# Shaping a minibinder against an Imm26 family immunity protein

An arginine flanked by serines sits at the end of an exposed strand on our target, an Imm26 family immunity protein from Sphingomonadaceae. A 64-residue minibinder lays its fourth strand alongside that strand and its helix across the neighboring surface. All structures and effects on binding here are computed, not measured.

Target sequence: MEMLAMDGSSKRKRIKPCRGDLFEFAAGDGRYGYGLIVIPGDVFYAIFFRSLHALRPEAASLAADEIALVGATTDSHFYNGQWTIIARNQPLPAKVPFPNWKVHMGGEMRTVYFEITNSWPMRTDEIDLLDFQFSRSPVGYEEALEAINGLREWDDSFNKLTVAYAMRRETRPRTLLPTSVRGK

Starting binder: MLILLFSYDNDLYTLRIYKDGDHYYVRLTKKPKASIKYILYVIRQIMRVFDKLGIDPEVDLYYE

This is the structural model for those sequences.
Amino acid sequence: MEMLAMDGSSKRKRIKPCRGDLFEFAAGDGRYGYGLIVIPGDVFYAIFFRSLHALRPEAASLAADEIALVGATTDSHFYNGQWTIIARNQPLPAKVPFPNWKVHMGGEMRTVYFEITNSWPMRTDEIDLLDFQFSRSPVGYEEALEAINGLREWDDSFNKLTVAYAMRRETRPRTLLPTSVRGK
Amino acid sequence: MLILLFSYDNDLYTLRIYKDGDHYYVRLTKKPKASIKYILYVIRQIMRVFDKLGIDPEVDLYYE
């Protein structure tokens, strides 16, 4: 019972992940993984740091860590207490990727970023490269991070969650992202 | 081989849930009348259901 520490309390208060929220979750071996909210929303975009830690590290140590996974997910593990916000307003690492996606809009294929305000006609080199928008459960990111750290076997479904996968799909200049998404 | 497990259709979206081996795929097709914000909320609700089942689906978003 931690009605105060009180990250959201048992009163069914919804935890709304915000940009720059640093969160912690248990790995299967008693260590912890860490992630950061990049774009908030009912479906949010997050990064997951590579290293697992037996004791909670300093934020600066995490900021220096490699980004292993990125992707879209939802707040079910915040709601059930499996993911815990441990710091707020953390800066985004410089190496956060912002992959592009394809959408069918008004009878044509277009290219977008996550949290779309703008779209552009799809380029020929994007047609077979970009995915339609997708999201995975929090469990998917937990399991992929465990696999990266040798705690379970790699599954092909984790391929789409890697930072390398996202970087290959960053096909548009970041100057097209709103400043509020890229940072201040 | 994809096996259709569930299908639901209304004015705002079509929802289909498939299984292929050990993997679950959810196709959510937004209809023009729906706002994208509402569709993202629907994805959130779908994920809550799968989380209770201990299942990690791939939820794909399409536009009609």

Each trial makes substitutions in the binder and is compared with the parent sequence, the best design up to that point.

## Tyr62 to Val

Would Tyr62 to Val mature affinity? No, it is predicted to erode it. Both side chains on this binder strand rest against target Phe132, but valine probably covers that ring less well.

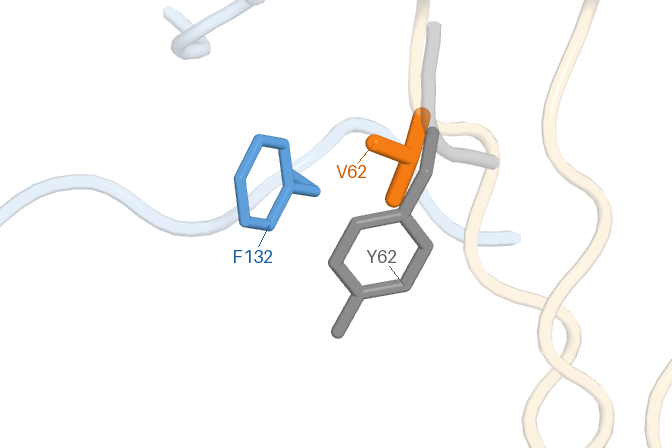
Tyr62 to Val beside Phe132, with the old side chain gray, the new one orange and target residues blue. These views use one predicted model apiece and draw its polar contacts as dashes; the discussion ignores those that don't recur across predictions.

## Leu40 to Ile, Tyr63 to Phe

Does Leu40 to Ile with Tyr63 to Phe weaken binding? Yes, greatly, in the prediction. In the parent sequence, Leu40 on the helix meets target Val43, while Tyr63 touches target Val103 and hydrogen-bonds to Gln133. The variant cannot be docked reliably, so we cannot tell which substitution is responsible.

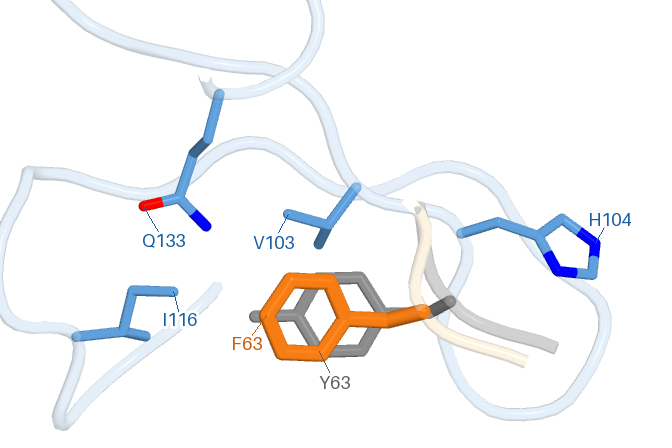
Tyr63 to Phe, overlaid on the earlier pose, near target Val103 and Gln133.

## Tyr41 to Lys, Tyr63 to Gln

Is the interaction likely to be reinforced by Tyr41 to Lys with Tyr63 to Gln? Yes, likely reinforced, and both carry forward. Tyr41 only grazes target Asp42, whereas lysine settles against it with a complementary charge. Gln63 keeps the contact with target Val103 without the bond to Gln133, so that bond seems dispensable. Neither substitution can claim the gain alone.

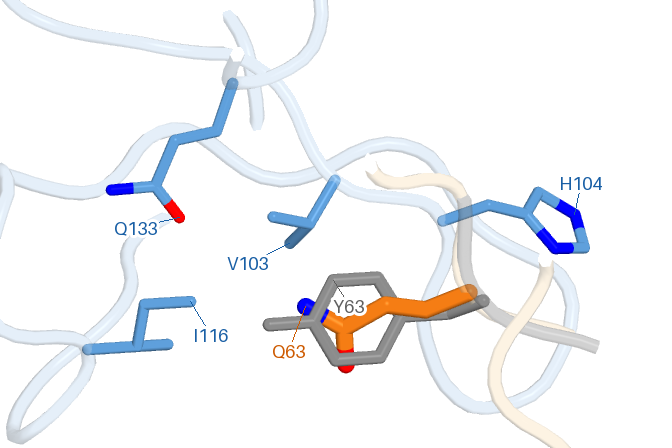
Tyr63 to Gln near target Val103 and Gln133.

## Lys41 to His, Arg48 to Lys

Should we keep or cut Lys41 to His with Arg48 to Lys? Cut; predicted binding worsens sharply. His41 hardly reaches target Asp42. Further along the helix, Arg48 lies against target Tyr79 and hydrogen-bonds to it, while the shorter lysine finds no lasting partner. Either loss could matter.

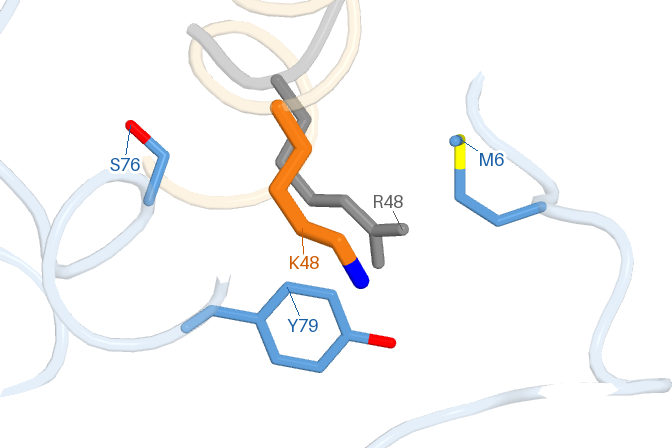
Arg48 to Lys near target Ser76 and Tyr79.

## Arg44 to Asn

What does Arg44 to Asn do to binding? It weakens it in the model. The helix's Arg44 forms a salt bridge with target Asp75, despite the nearby positive charge of target Arg14. Asparagine hydrogen-bonds to Asp75 and the Asp42 backbone, and binder Arg48 takes over the bridge, but this apparently falls short.

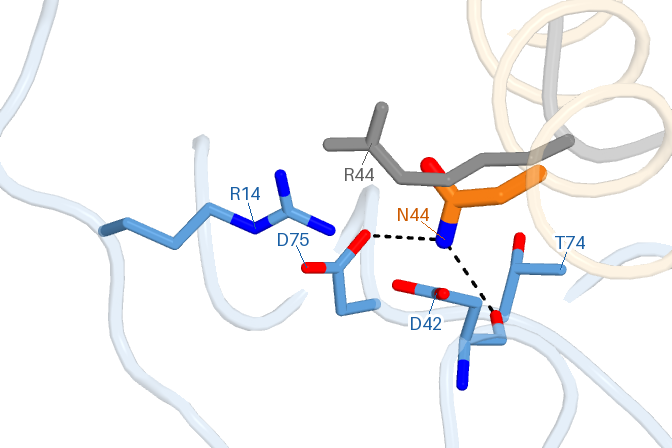
Arg44 to Asn among target Arg14, Asp42, Thr74 and Asp75.

## Arg44 to Tyr

Would Arg44 to Tyr count as affinity maturation? No, computed affinity falls steeply. Tyrosine still lies against target Asp42, Thr74 and Asp75, but trades the salt bridge for a hydrogen bond. The binder's tail gains backbone bonds while its helix loses contacts. With two neutral replacements faring poorly, this acidic patch seems to prefer a positive charge.

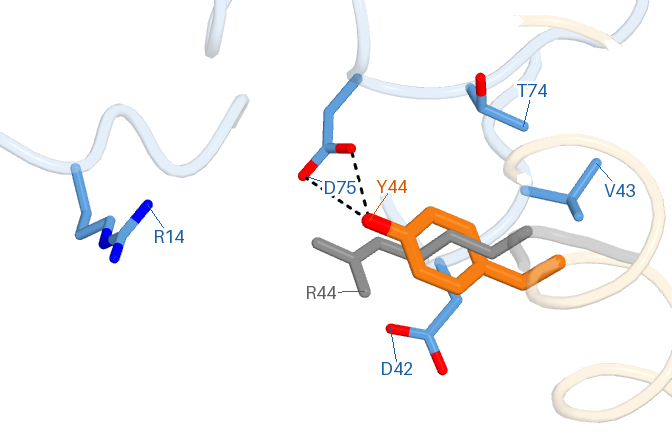
Arg44 to Tyr near target Asp42, Thr74 and Asp75.

## Pro57 to Val

Does Pro57 to Val weaken binding? No, it is predicted to strengthen it, and Val57 joins the parent sequence. Proline, in the loop before the binder's fourth strand, merely brushes the target and has no backbone NH to donate. Valine has one, and its backbone now bonds to target Ser137, plausibly extending the strand pairing. Binder Asp56 gives up Ser137 and leans on target Arg136.

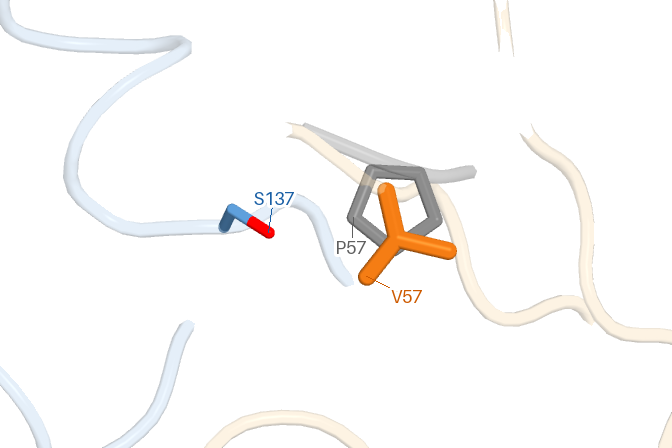
Pro57 to Val beside target Ser137.

## Leu40 to Ile, Lys41 to Leu

Are Leu40 to Ile and Lys41 to Leu likely to reinforce the interaction? No, they likely undermine it badly. Ile40 keeps the contact with target Val43, but Leu41 puts hydrocarbon against target Asp42, where lysine forms a salt bridge in the current parent sequence. The lost charge is a plausible cause, though Ile40 remains a suspect too.

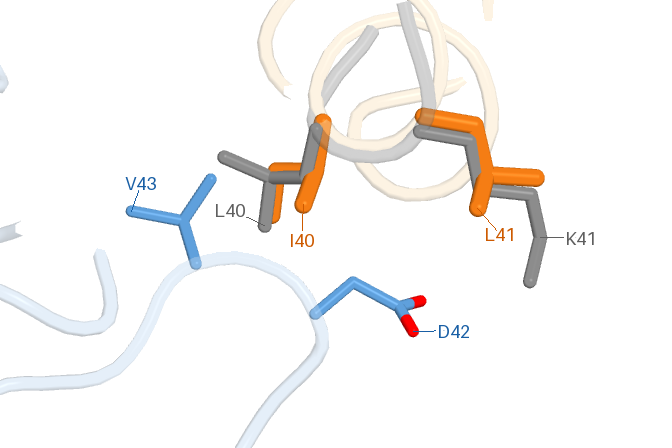
Leu40 to Ile and Lys41 to Leu near target Asp42 and Val43.

## Asp56 to Val, Val57 to Trp

What is your call on Asp56 to Val with Val57 to Trp? Cut; binding is expected to be far worse. No trustworthy pose emerges. Valine cannot reproduce Asp56's salt bridge with target Arg136, and tryptophan might crowd the backbone pairing with Ser137, but we cannot separate these possibilities.

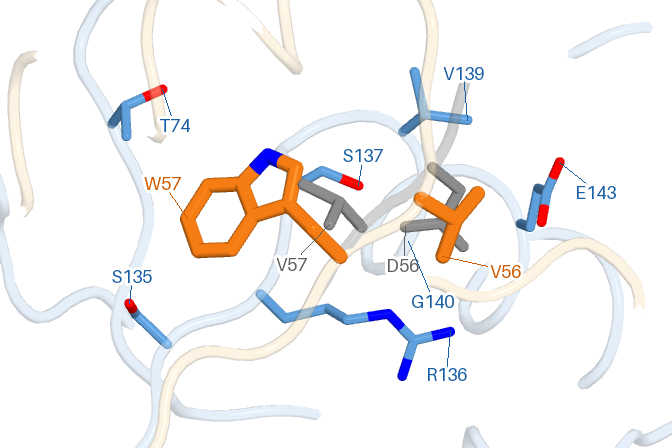
Asp56 to Val and Val57 to Trp near target Arg136 and Ser137.

## Asp56 to Trp

What does Asp56 to Trp do to binding? It greatly weakens predicted binding. The ring spreads over target Arg136, Val139, Gly140 and Ser157 and removes a negative charge near Glu143. Yet this position's salt bridge to Arg136 disappears, and although binder Glu58 picks up that partner, the original pairing appears more valuable than the added surface.

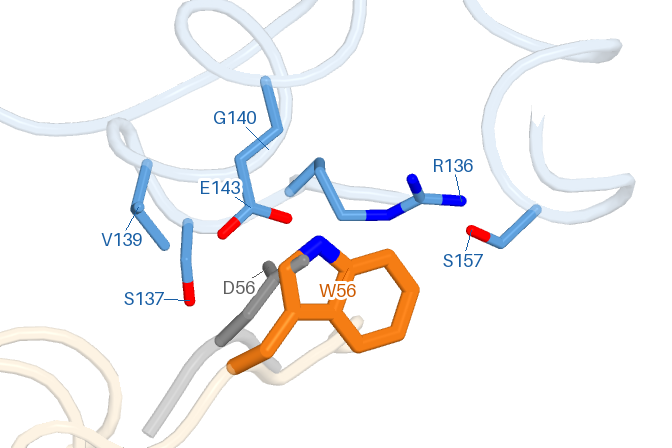
Asp56 to Trp near target Arg136, Val139, Gly140 and Ser157.

## Met47 to Tyr

Would Met47 to Tyr mature affinity? No, modelled affinity drops sharply. Both residues reach from the helix to target Thr74 and Ser135 through Ser137, and tyrosine even adds hydrogen bonds. The contacts do not explain the loss; perhaps a rigid ring fits less comfortably than flexible methionine.

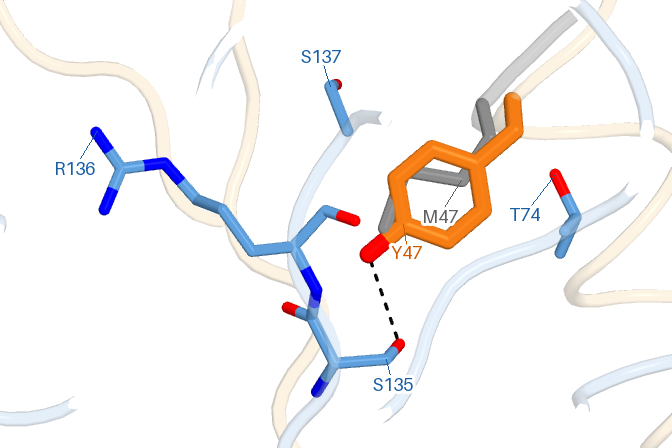
Met47 to Tyr near target Thr74, Ser135, Arg136 and Ser137.

## Val57 to Asp

Does Val57 to Asp weaken binding? Yes, severely, by prediction. The bond to the backbone of target Ser137 survives, but binder Asp56 stops packing against target Arg136 and Val139. Another negative charge between Asp56 and Glu58 may unsettle the binder's loop.

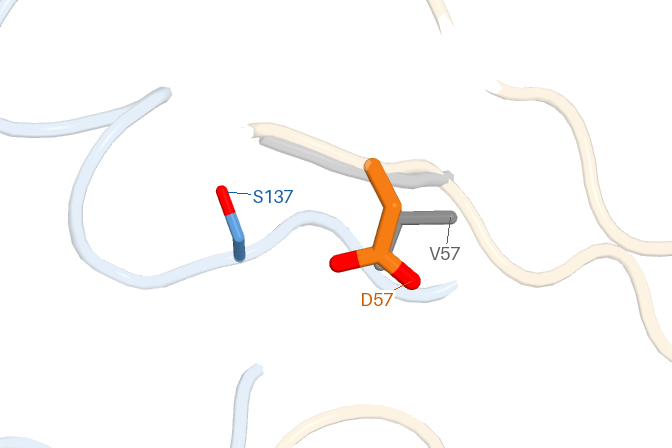
Val57 to Asp beside target Ser137.

## Leu40 to Phe, Arg44 to Tyr

Is the interaction likely to be reinforced by Leu40 to Phe with Arg44 to Tyr? No, likely undermined. Phe40 leaves target Val43 for Ile116. Tyr44 hydrogen-bonds to target Arg14 and Asp75 but again forfeits the salt bridge, and binder Asp51 loses its bonds to target His77 and Asn80. The effect of phenylalanine alone remains unknown.

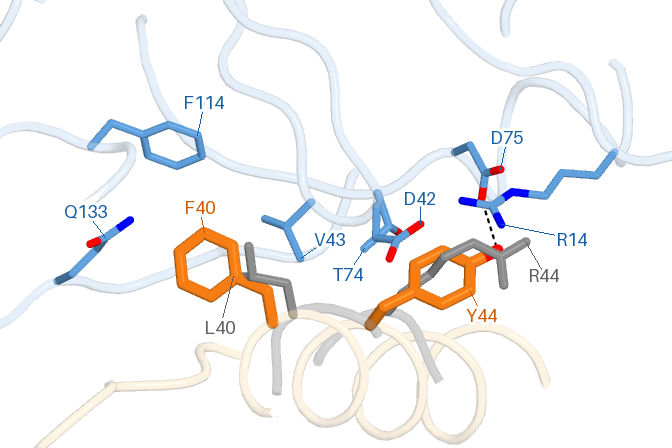
Leu40 to Phe and Arg44 to Tyr near target Arg14, Val43 and Asp75.

## Glu58 to Arg

Do we keep or cut Glu58 to Arg? Cut; computed binding worsens. Either strand residue packs against target Phe134, but glutamate forms a salt bridge with target Lys160. Arginine presumably turns that attraction into repulsion.

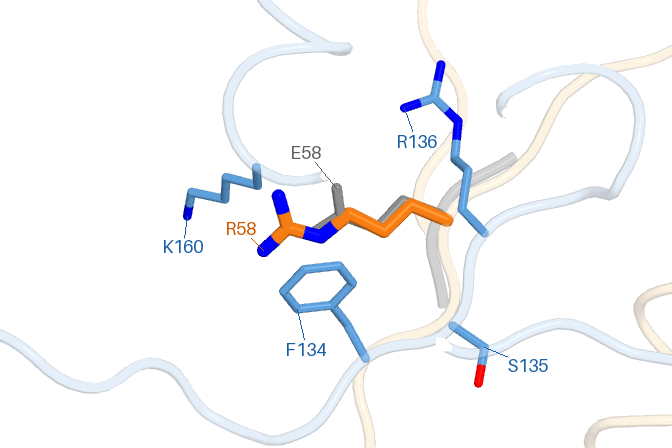
Glu58 to Arg near target Phe134 and Lys160.

## Leu40 to Pro, Ile43 to Lys

What do Leu40 to Pro and Ile43 to Lys do to binding? They are expected to weaken it. Pro40 all but loses target Val43 and may strain the helix. Lys43 retains isoleucine's contact with that valine and adds a hydrogen bond to target Ser135, but the pair loosens contacts at binder Arg44 and Met47.

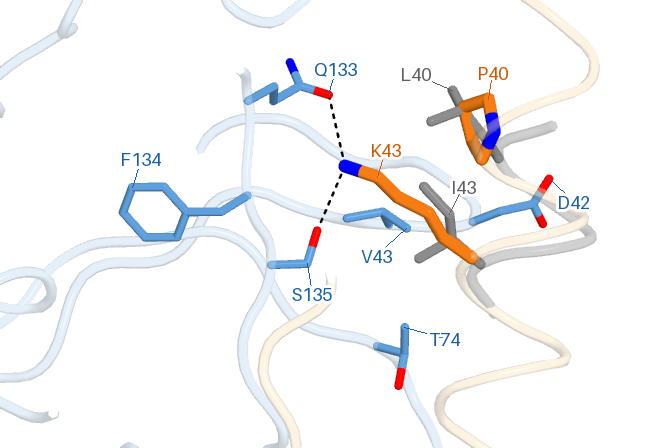
Leu40 to Pro and Ile43 to Lys near target Val43 and Ser135.

## Leu40 to Tyr

Would Leu40 to Tyr be an affinity-maturing substitution? Yes, it raises predicted affinity and enters the parent sequence. Tyrosine preserves the packing on target Val43 and adds hydrogen bonds to target Gln133 and the Phe114 backbone. Its hydroxyl probably reaches polar partners that leucine cannot use.

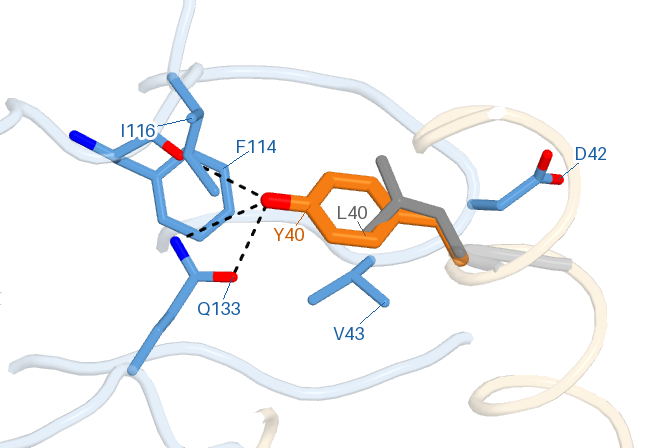
Leu40 to Tyr near target Val43, Phe114 and Gln133.

## Val57 to Asp, with Tyr40 present

Does Val57 to Asp weaken binding in this parent sequence? Yes, the predicted loss is again large. This time the backbone bonding to target Ser137 vanishes, leaving only glancing contact. An available NH is apparently not enough; the side chain must also suit the loop.

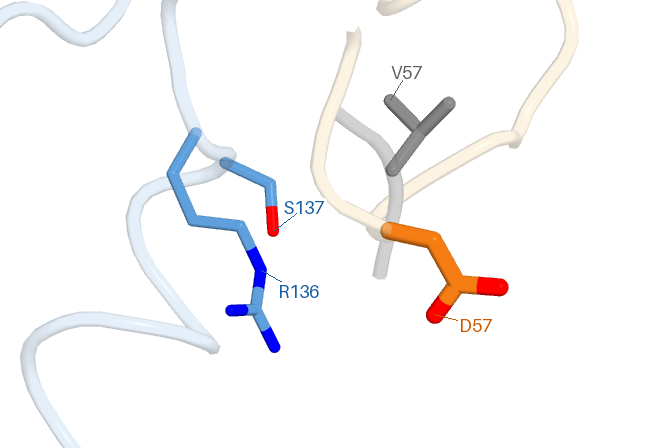
Val57 to Asp near target Arg136 and Ser137.

## Ile43 to Lys, Arg48 to Lys

Are Ile43 to Lys and Arg48 to Lys likely to reinforce the interaction? No, they likely undermine it severely. Lys43 leaves target Val43 for a salt bridge with Glu115 and a hydrogen bond to Ser135, while Lys48 scarcely reaches target Tyr79. The binder shifts, and Tyr40 loses target Val43 and Phe114. The new bridge seems poor compensation.

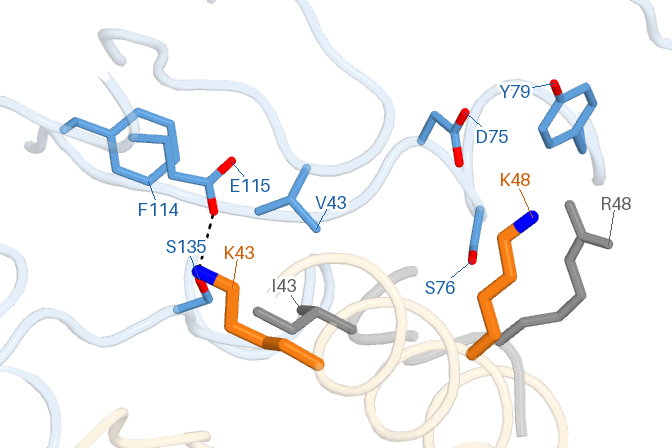
Ile43 to Lys and Arg48 to Lys near target Val43, Tyr79 and Glu115.

## What this target wants

The best design carries Tyr40, Lys41, Val57 and Gln63. It is predicted to bind far better than the starting binder, with a confidently modelled interface.

Final binder: MLILLFSYDNDLYTLRIYKDGDHYYVRLTKKPKASIKYIYKVIRQIMRVFDKLGIDVEVDLYQE

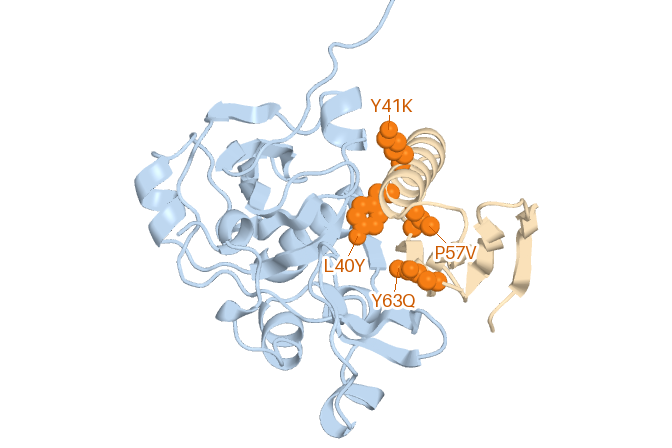
The final complex, with the target pale blue, the binder pale orange and side chains that differ from the start as orange spheres.

The predictions favor backbone pairing of binder residues 57, 59 and 61 with target Ser137, Ser135 and Gln133. Valine suits position 57, and tyrosine suits 62, against target Phe132. They also favor matched charges: binder Arg44 with target Asp75, Asp56 with Arg136, and Glu58 with Lys160.

On the helix, they favor tyrosine at 40, for both packing and hydrogen bonding, and methionine at 47. Support for Lys41, Ile43, Arg48 and Gln63 comes only from paired substitutions, and Asp51, though bonded to target His77 and Asn80, is never varied.

The predictions argue against proline or aspartate at 57, neutralizing or reversing the paired charges, and bulky rings at 44, 47 or 56, even when those rings add contacts.